# Side-chain replacements in a minibinder against a transcriptional regulator

The target is a transcriptional regulator protein from the Bacteroidota/Chlorobiota group.

Target sequence: MVGMQTSSSSPTESDTTANQILDVAEAHIQRRGYNAVSYGDLADELDLTTTAIHYHFPAKADLGQALVRRYRRQSSQTRAALVDQHEALRERLVQYVELFSGILEDGGLCLCGILAADAETLPDKVQRETQRFFAEQEDWLTTIIGADSSGGAGLQGCPSPRDTARVLLAAVEGAMLTTPHRDPETYTDTLRRLIDSIVT

Starting minibinder sequence: NDEVEKKIDKIFDLKDEILDIMADDDDDDSDEKKKKKIKKISDDIEKIVEKIIKDFPELSGMVDNLLSEFKKFVKKVLKKLQ

In silico complex, binder last:
Amino acid sequence: MVGMQTSSSSPTESDTTANQILDVAEAHIQRRGYNAVSYGDLADELDLTTTAIHYHFPAKADLGQALVRRYRRQSSQTRAALVDQHEALRERLVQYVELFSGILEDGGLCLCGILAADAETLPDKVQRETQRFFAEQEDWLTTIIGADSSGGAGLQGCPSPRDTARVLLAAVEGAMLTTPHRDPETYTDTLRRLIDSIVT
Amino acid sequence: NDEVEKKIDKIFDLKDEILDIMADDDDDDSDEKKKKKIKKISDDIEKIVEKIIKDFPELSGMVDNLLSEFKKFVKKVLKKLQ
């Protein structure tokens, strides 16, 4: 058990509180958007003072930045694991789409999709983080589509892997909003048809 | 594992530092100075990745993929500073 006694397996109380605040804030964003987030409401739900919220996140923009950075990091790690676990492009794209199906199963939407709808009213640092998320998704998709060993992956009308990546990313985000009843199976079917067109 | 999570968090902190260097309108550092800072940060990330692989070889595939994505990002950023 000595190897399990490293501090790496036991998060501090401060780290735990910060993540609890972020979790509740994300749930509020899911229901009402970023602008409706209130430190008073977060404090009440967590049985904390607003002073305790401000200790972790001095301004609401700091909260938004931290939340999107956490989402970006989790997304990057998941994509890196996905590439390690799957060699074929088709399976990589299917598993990528399944991440968003999982969000729908949990009753949510892509955090950065929600924030993008409010872009004009977001603090600059939150808007910048949201754009970094989409840039990272597009760059990653461009890379895996462009690295396809068959050389045939793509869409008619899309002369480059980046064009195909942009279409796929738009479809992933758009289908989360437009799929009837946000049904995860219907969402997945829609995106698998697009994947079938990409990987013929 | 908390130790691995902290190291991965550090990698992303360092990546975000590069992004902040590129976005800071008030920074009067020359492009050459920015390049040196970014190359130093890139070296630090590589050392962290090497440490993770050495201590946790079962994670080498995933962590190598993170590093590959990061190296492409750095290449793009350094190209903008030329």
């Amino acid at each position: 058990m000595v190897g399990m006694q490293t501090s790496s397996s036991s998060p501090t109380e401060s780290d735990t509180t910060a993540n609890q605040i972020l979790d509740v804030a994300e749930a509020h964003i899911q229901r009402r958007g970023y602008n409706a987030v209130s430190y008073g409401d977060l404090a009440d739900e967590l049985d904390l003072t607003t002073t305790a919220i401000h200790y972790h996140f001095p301004a609401k923009a700091d909260l938004g930045q931290a939340l999107v950075r956490r989402y970006r990091r989790q997304s990057s790690q998941t994509r890196a694991a996905l590439v390690d676990q799957h060699e074929a492009l088709r399976e990589r794209l299917v598993q990528y789409v399944e991440l968003f199906s999982g969000i729908l199963e949990d009753g949510g939407l892509c955090l950065c999709g929600i924030l993008a709808a409010d872009a004009e009213t977001l603090p600059d640092k939150v808007q910048r983080e949201t754009q970094r998320f989409f840039a990272e998704q597009e760059d990653w998709l461009t890379t895996i589509i462009g690295a396809d060993s068959s050389g045939g992956a793509g869409l008619q009308g899309c002369p480059s892997p980046r064009d195909t990546a942009r279409v796929l990313l738009a479809a992933v985000e758009g289908a989360m909003l437009t799929t009837p009843h946000r049904d995860p199976e219907t969402y997945t079917d829609t995106l698998r048809r697009l994947i079938d067109s990409i990987v013929t | 594992n908390d130790e691995v999570e902290k190291k991965i968090d550090k990698i992303f902190d360092l990546k975000d530092e590069i992004l902040d260097i590129m976005a800071d309108d008030d920074d009067d550092d020359s492009d050459e100075k920015k390049k040196k800072k970014i190359k130093k940060i890139s070296d630090d990330i590589e050392k962290i990745v090497e440490k993770i692989i050495k201590d946790f070889p079962e994670l080498s595939g995933m962590v190598d993929n993170l590093l590959s994505e990061f190296k492409k990002f750095v290449k793009k950023v350094l190209k903008k500073l030329q």

All structures and effects on binding described here are computed predictions, not measurements.

## Ile8Gln + Phe12Asn

The Ile8Gln + Phe12Asn mutant is predicted to diminish binding sharply compared with the starting design, our initial reference. Both positions lie on binder helix 1, where Ile8 rests against target Gln77 and Phe12 covers target Arg73, Ser76 and Gln77. With two polar amides in their place, the binder can no longer be positioned reliably on the target. The likely cost is hydrophobic packing, which even polar target residues can offer through their carbon atoms, but we cannot divide the loss between the two replacements.

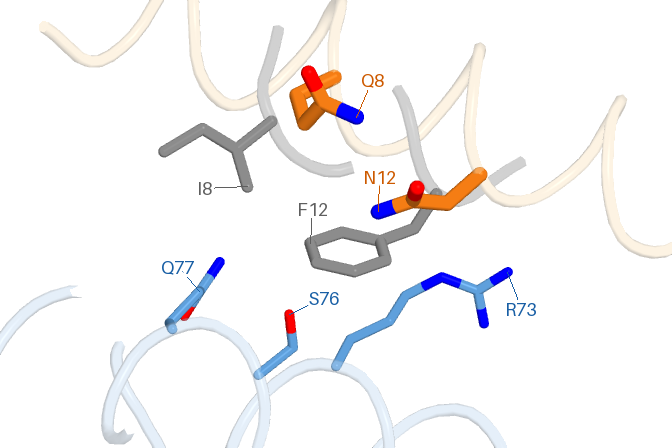
Ile8Gln + Phe12Asn, with old side chains in gray, new ones in orange, and target Arg73, Ser76 and Gln77 in blue. Dashes in these pictures mark polar contacts in a single prediction; the description keeps to bonds found in a majority of the models.

## Ala23Asp

Ala23Asp is expected to help binding. Further along helix 1, the short alanine only grazes target Arg128 and Arg132, whereas aspartate lies against the first and forms a salt bridge with the second. A carboxylate seems to make use of positive charge that a methyl group leaves unanswered. This mutant becomes the reference, and Asp23 is carried forward.

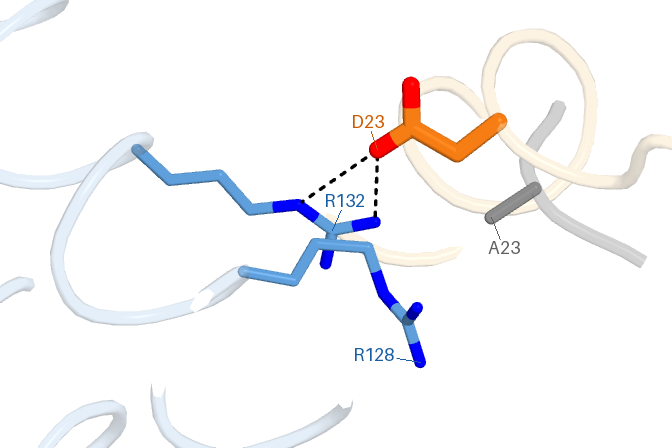
Ala23Asp beside target Arg128 and Arg132.

## Leu19Arg

Leu19Arg brings a large predicted loss and is dropped. Leu19, on binder helix 1, leans on target Arg132. Arginine keeps that contact and adds packing and a salt bridge with target Glu136, but it also puts positive charge near target Arg72 and Arg132. Elsewhere, binder Asp23 stops packing against target Arg128, while binder Lys15 is no longer close to the like charge of target Arg72. Repulsion and bulk at position 19 probably outweigh the new salt bridge: a charge has to suit all its neighbors.

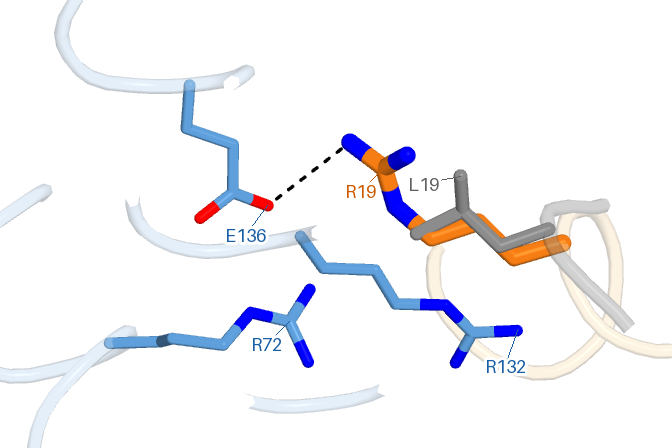
Leu19Arg among target Arg72, Arg132 and Glu136.

## Asp16Trp + Glu69Tyr

Together, Asp16Trp + Glu69Tyr are expected to hurt binding badly, so neither is kept. In the reference, Asp16 on binder helix 1 forms salt bridges with target Arg69, Arg72 and Arg73, although it also lies near the acidic target Glu129. Glu69, on binder helix 3, sits against target Trp140. The mutant has no dependable placement from which to read new contacts. Removing an acid from an arginine cluster is an obvious suspect, though this pair alone cannot establish that.

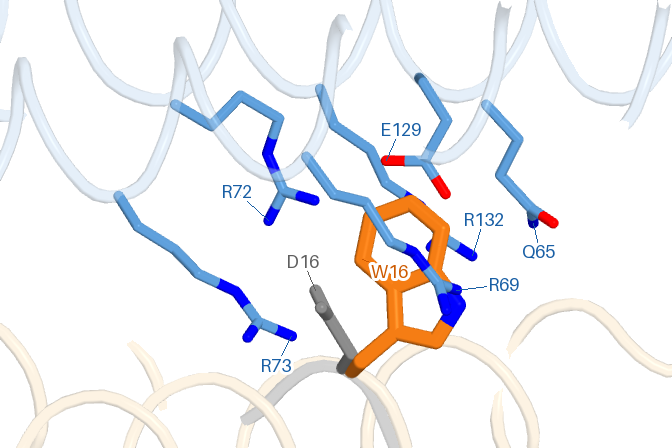
Asp16Trp, with the mutant superimposed on the reference pose, near target Arg69, Arg72, Arg73, Glu129 and Arg132.

## Phe12Thr + Asp13Gln

A large predicted loss follows from Phe12Thr + Asp13Gln, and the reference stands. These helix 1 neighbors both engage target Arg73: Asp13 pairs with its charge, while Phe12 lies across it and target Ser76 and Gln77. Threonine offers much less surface than the ring, and glutamine is neutral. The mutant's binding geometry is uncertain, plausibly because both holds on that arginine weaken at once.

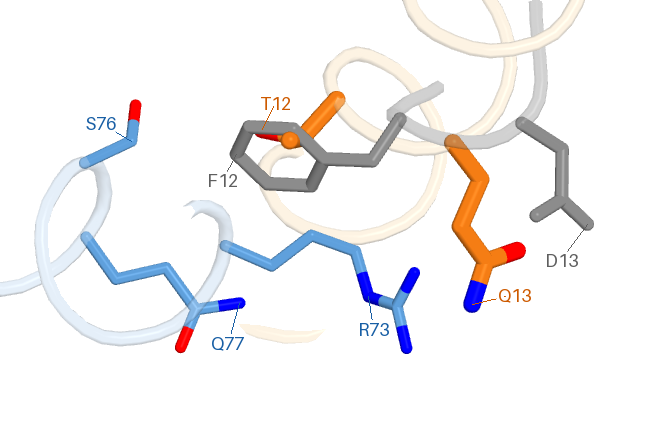
Phe12Thr + Asp13Gln opposite target Arg73, Ser76 and Gln77.

## Phe12His + Lys72Pro

Phe12His + Lys72Pro is predicted to diminish binding and is set aside. The binder's new histidine still lies against target Arg73 and Gln77, and hydrogen-bonds to the latter, but gives up target Ser76. On binder helix 3, Lys72 touches target Thr143, whereas proline finds no consistent partner. Binder Leu19 also gains a backbone hydrogen bond to target Arg132, and binder Asp20 comes near the like charge of target Glu129.

Histidine's flat ring may preserve part of phenylalanine's role, while proline, lacking a backbone NH, tends to disturb helices. Either replacement could account for the loss.

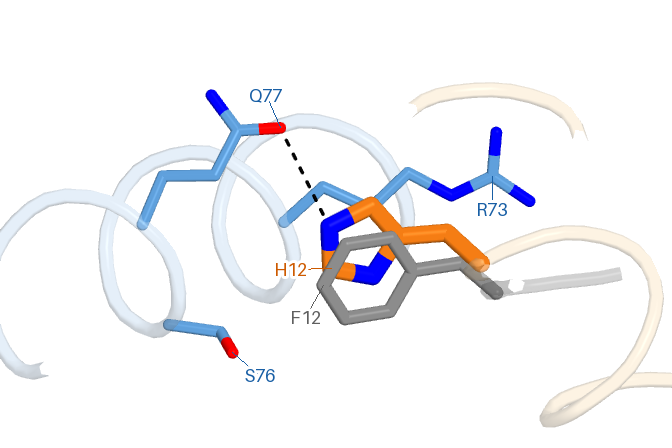
Phe12His against target Arg73, Ser76 and Gln77.

## Phe12Leu

On its own, Phe12Leu is expected to hurt binding severely, so the binder retains Phe12. Leucine still reaches target Arg73 but no longer covers target Ser76 or Gln77. Binder Lys15 also ceases to sit near target Arg72, a possible electrostatic relief that does not rescue the mutant. Hydrophobicity alone appears insufficient at position 12; the broad aromatic face probably matters because it spans a full turn of the target helix.

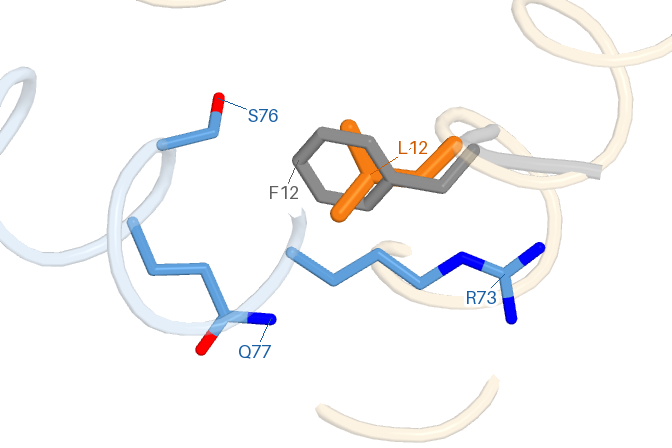
Phe12Leu with target Arg73, Ser76 and Gln77.

## Phe12Tyr + Asp16Gly

For Phe12Tyr + Asp16Gly, the predicted loss is large, and the reference is unchanged. No trustworthy arrangement of the complex emerges. Tyrosine adds a hydroxyl to the ring that covers target Arg73, Ser76 and Gln77. Glycine removes the carboxylate that bridges target Arg69, Arg72 and Arg73, and it is also a poor helix former. With so drastic a companion replacement, we cannot tell whether tyrosine would be tolerated.

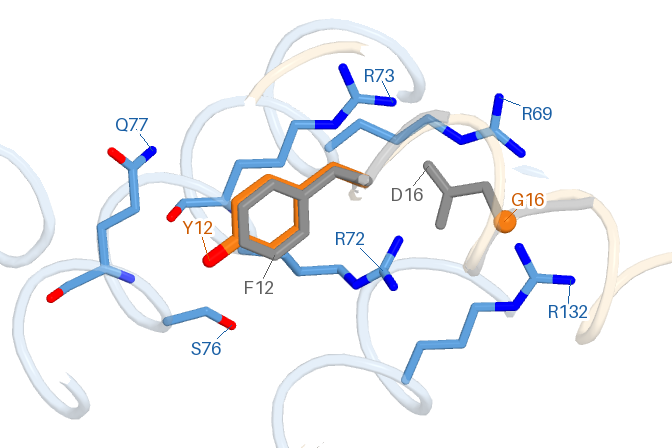
Phe12Tyr + Asp16Gly, with the mutant overlaid on the reference pose, beside target Arg69, Arg72, Arg73, Ser76, Gln77 and Arg132.

## Asp13Gln + Asn65Val

The Asp13Gln + Asn65Val mutant is predicted to diminish binding greatly and is discarded. In the reference, binder Asp13 pairs with target Arg73, while Asn65 on binder helix 3 hydrogen-bonds to the backbone of target Ala80 and nestles against that residue and target Val83. Neither new side chain keeps a persistent target contact.

Other binder residues respond too: Leu19 gains a backbone hydrogen bond to target Arg132, Asp20 approaches target Glu129, and Lys15 is no longer near target Arg72. Losing a polar anchor on each helix may let the binder shift, though their separate contributions are unresolved.

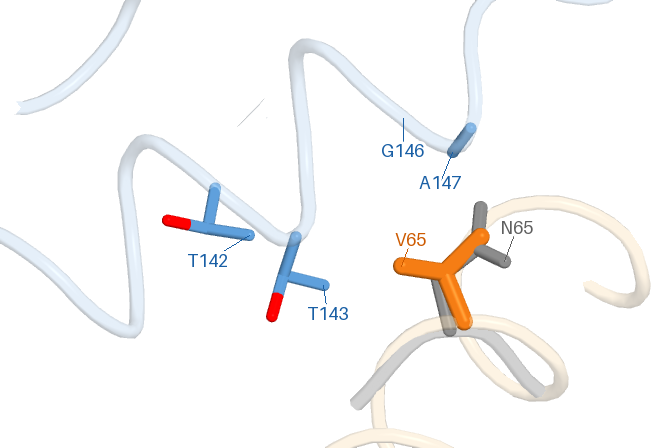
Asn65Val, with the old binder superimposed on the new pose, near target Thr142, Thr143, Gly146 and Ala147.

## Asp23Leu + Asn65Met

Asp23Leu + Asn65Met gives a predicted loss, and both replacements are dropped. Binder Leu23 still contacts target Arg128 but cannot make the salt bridge to target Arg132. Likewise, binder Met65 stays against target Ala80 and Val83 but lacks asparagine's hydrogen bond to the backbone. Packing survives at both sites while a polar interaction disappears from each, which suggests that at least one of those interactions matters.

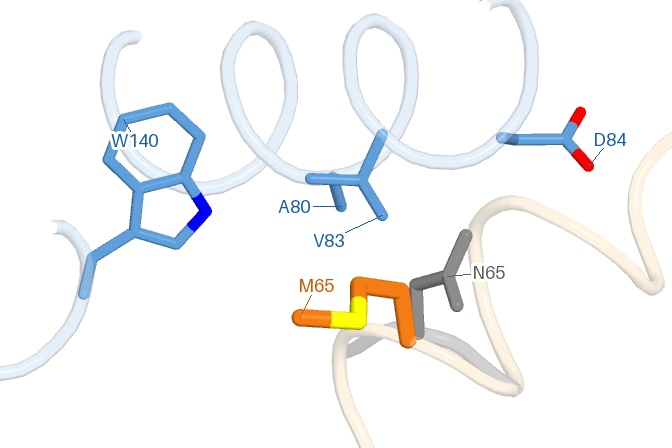
Asn65Met beside target Ala80, Val83, Asp84 and Trp140.

## Glu69Tyr

Taken alone, Glu69Tyr is expected to hurt binding, so the binder keeps its glutamate. Both side chains rest against target Trp140, and the contacts do not explain the difference. The loss is milder than with Asp16Trp + Glu69Tyr, which points to an additional cost from Asp16Trp in that pair.

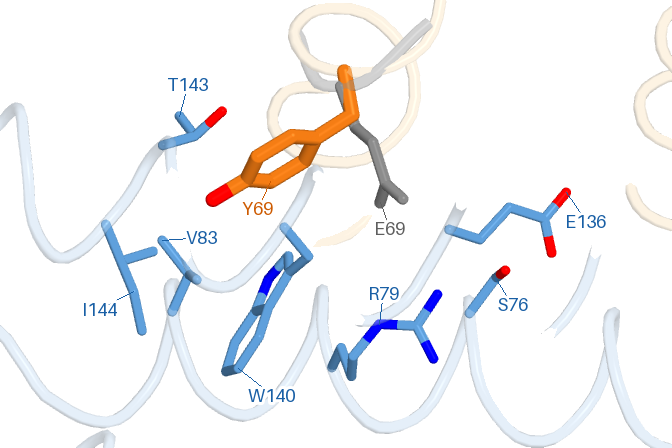
Glu69Tyr with target Trp140 and surrounding target residues, including Arg79, Val83 and Thr143.

## Asp9Glu

Asp9Glu leaves predicted binding essentially unchanged. Asp9, on binder helix 1, only brushes target Arg73; glutamate, longer by one methylene, reaches far enough to pack against it. The charge is the same, and the extra contact apparently adds little. The reference keeps Asp9.

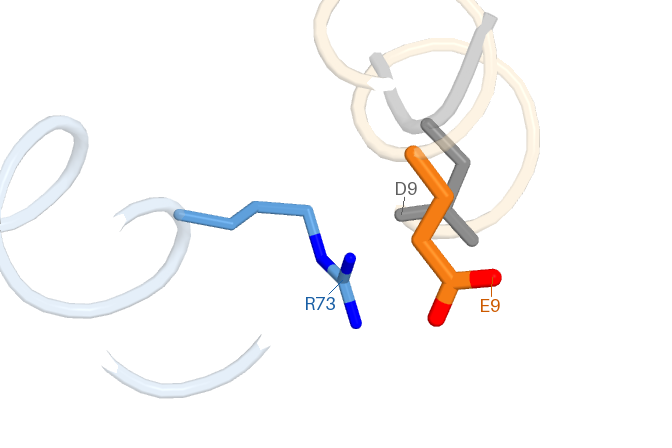
Asp9Glu next to target Arg73.

## Asp16Trp

Asp16Trp by itself produces a large predicted loss and is not adopted. Where binder Asp16 bridges target Arg69, Arg72 and Arg73, tryptophan leaves the complex without a well-defined arrangement. An indole can stack with arginine, but here that does not seem to substitute for a compact negative charge. Lost salt bridges and added bulk may both contribute, and this replacement suffices to explain the severe result of Asp16Trp + Glu69Tyr.

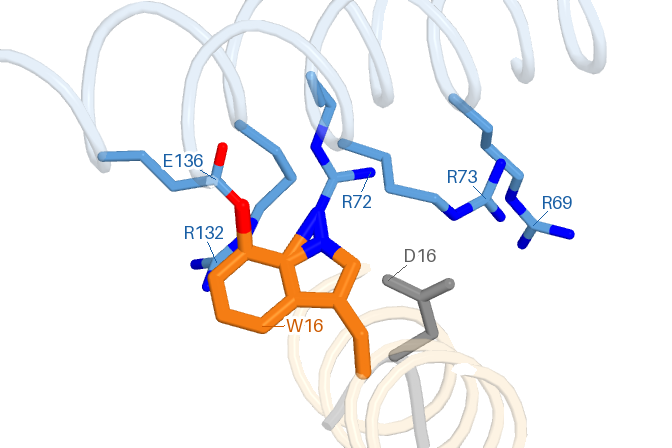
Asp16Trp amid target Arg69, Arg72, Arg73, Arg132 and Glu136.

## Gly61Lys

Gly61Lys is predicted to diminish binding, leaving the reference as it is. Gly61, on binder helix 3, scarcely meets target Asp84. Lysine lies against that aspartate without forming a salt bridge, and neighboring binder Met62 loses its contact with target Ala81. The longer side chain may disturb existing packing for little electrostatic return.

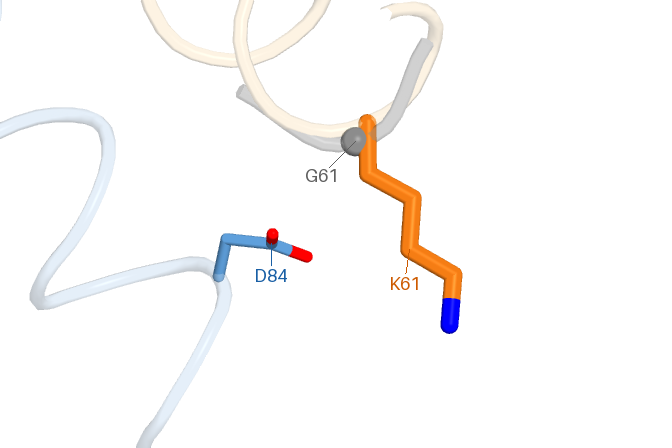
Gly61Lys alongside target Asp84.

## Asp9Asn + Lys76Arg

Asp9Asn + Lys76Arg is predicted to boost binding, and both replacements enter the reference. Binder Asn9, like the aspartate before it, only skims target Arg73. On binder helix 3, Arg76 preserves lysine's salt bridge to target Asp139 and now packs against it too, while remaining near the positive target Arg162. Binder Leu19 gains a backbone hydrogen bond to target Arg132, although that bond also appears in mutants that fare poorly. The broader guanidinium group is a plausible source of the gain, but neither replacement is tested alone.

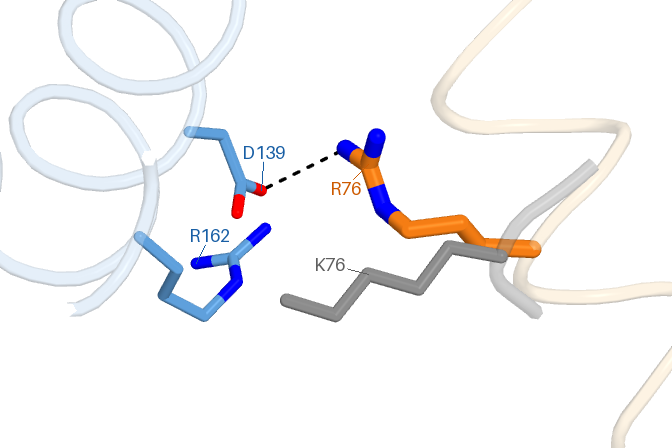
Lys76Arg with target Asp139 and Arg162.

## Asp9Asn + Ala23Asp + Lys76Arg and what the target wants

The best design overall carries Asp9Asn + Ala23Asp + Lys76Arg. It is predicted to bind better than the starting design, and its interface is modelled with confidence.

Final sequence: NDEVEKKINKIFDLKDEILDIMDDDDDDDSDEKKKKKIKKISDDIEKIVEKIIKDFPELSGMVDNLLSEFKKFVKRVLKKLQ

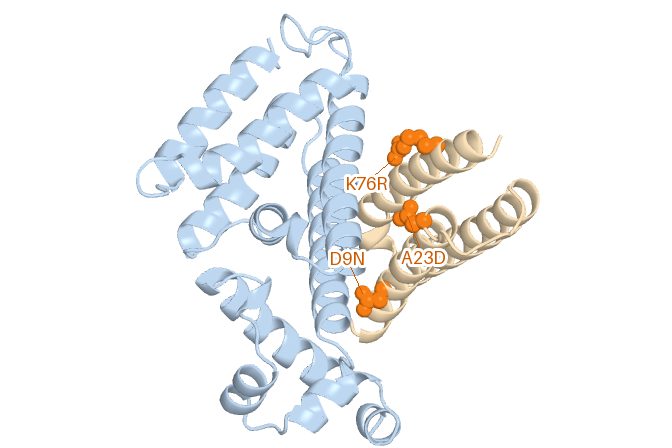
The whole final complex, with the target in pale blue, the binder in pale orange and the side chains that differ from the start as orange spheres.

The predictions favor an acidic face on binder helix 1, matched to the target's arginines. Binder Asp16 engages target Arg69, Arg72 and Arg73, and binder Asp23 extends the pairing to target Arg132. Binder Asp13 and Asp20 add salt bridges, though their individual importance is untested. Among these acids, the binder does best with a broad aromatic ring at Phe12 and uncharged packing at Leu19, with Ile8 also resting on the target.

On binder helix 3, the favored design combines hydrophobic packing by Met62 and Leu66 around target Ala80 with specific polar contacts: Asn65 to the target backbone, Glu69 to target Trp140, with which it also hydrogen-bonds in the final model, and Arg76 to target Asp139.

The predictions argue against giving the binder a smaller, nonaromatic side chain at position 12, a bulky neutral one at 16, arginine at 19, lysine at 61 or tyrosine at 69. Paired replacements also suggest caution with proline or glycine inside the contact helices, and with trading a salt bridge or hydrogen bond for hydrophobic contact alone.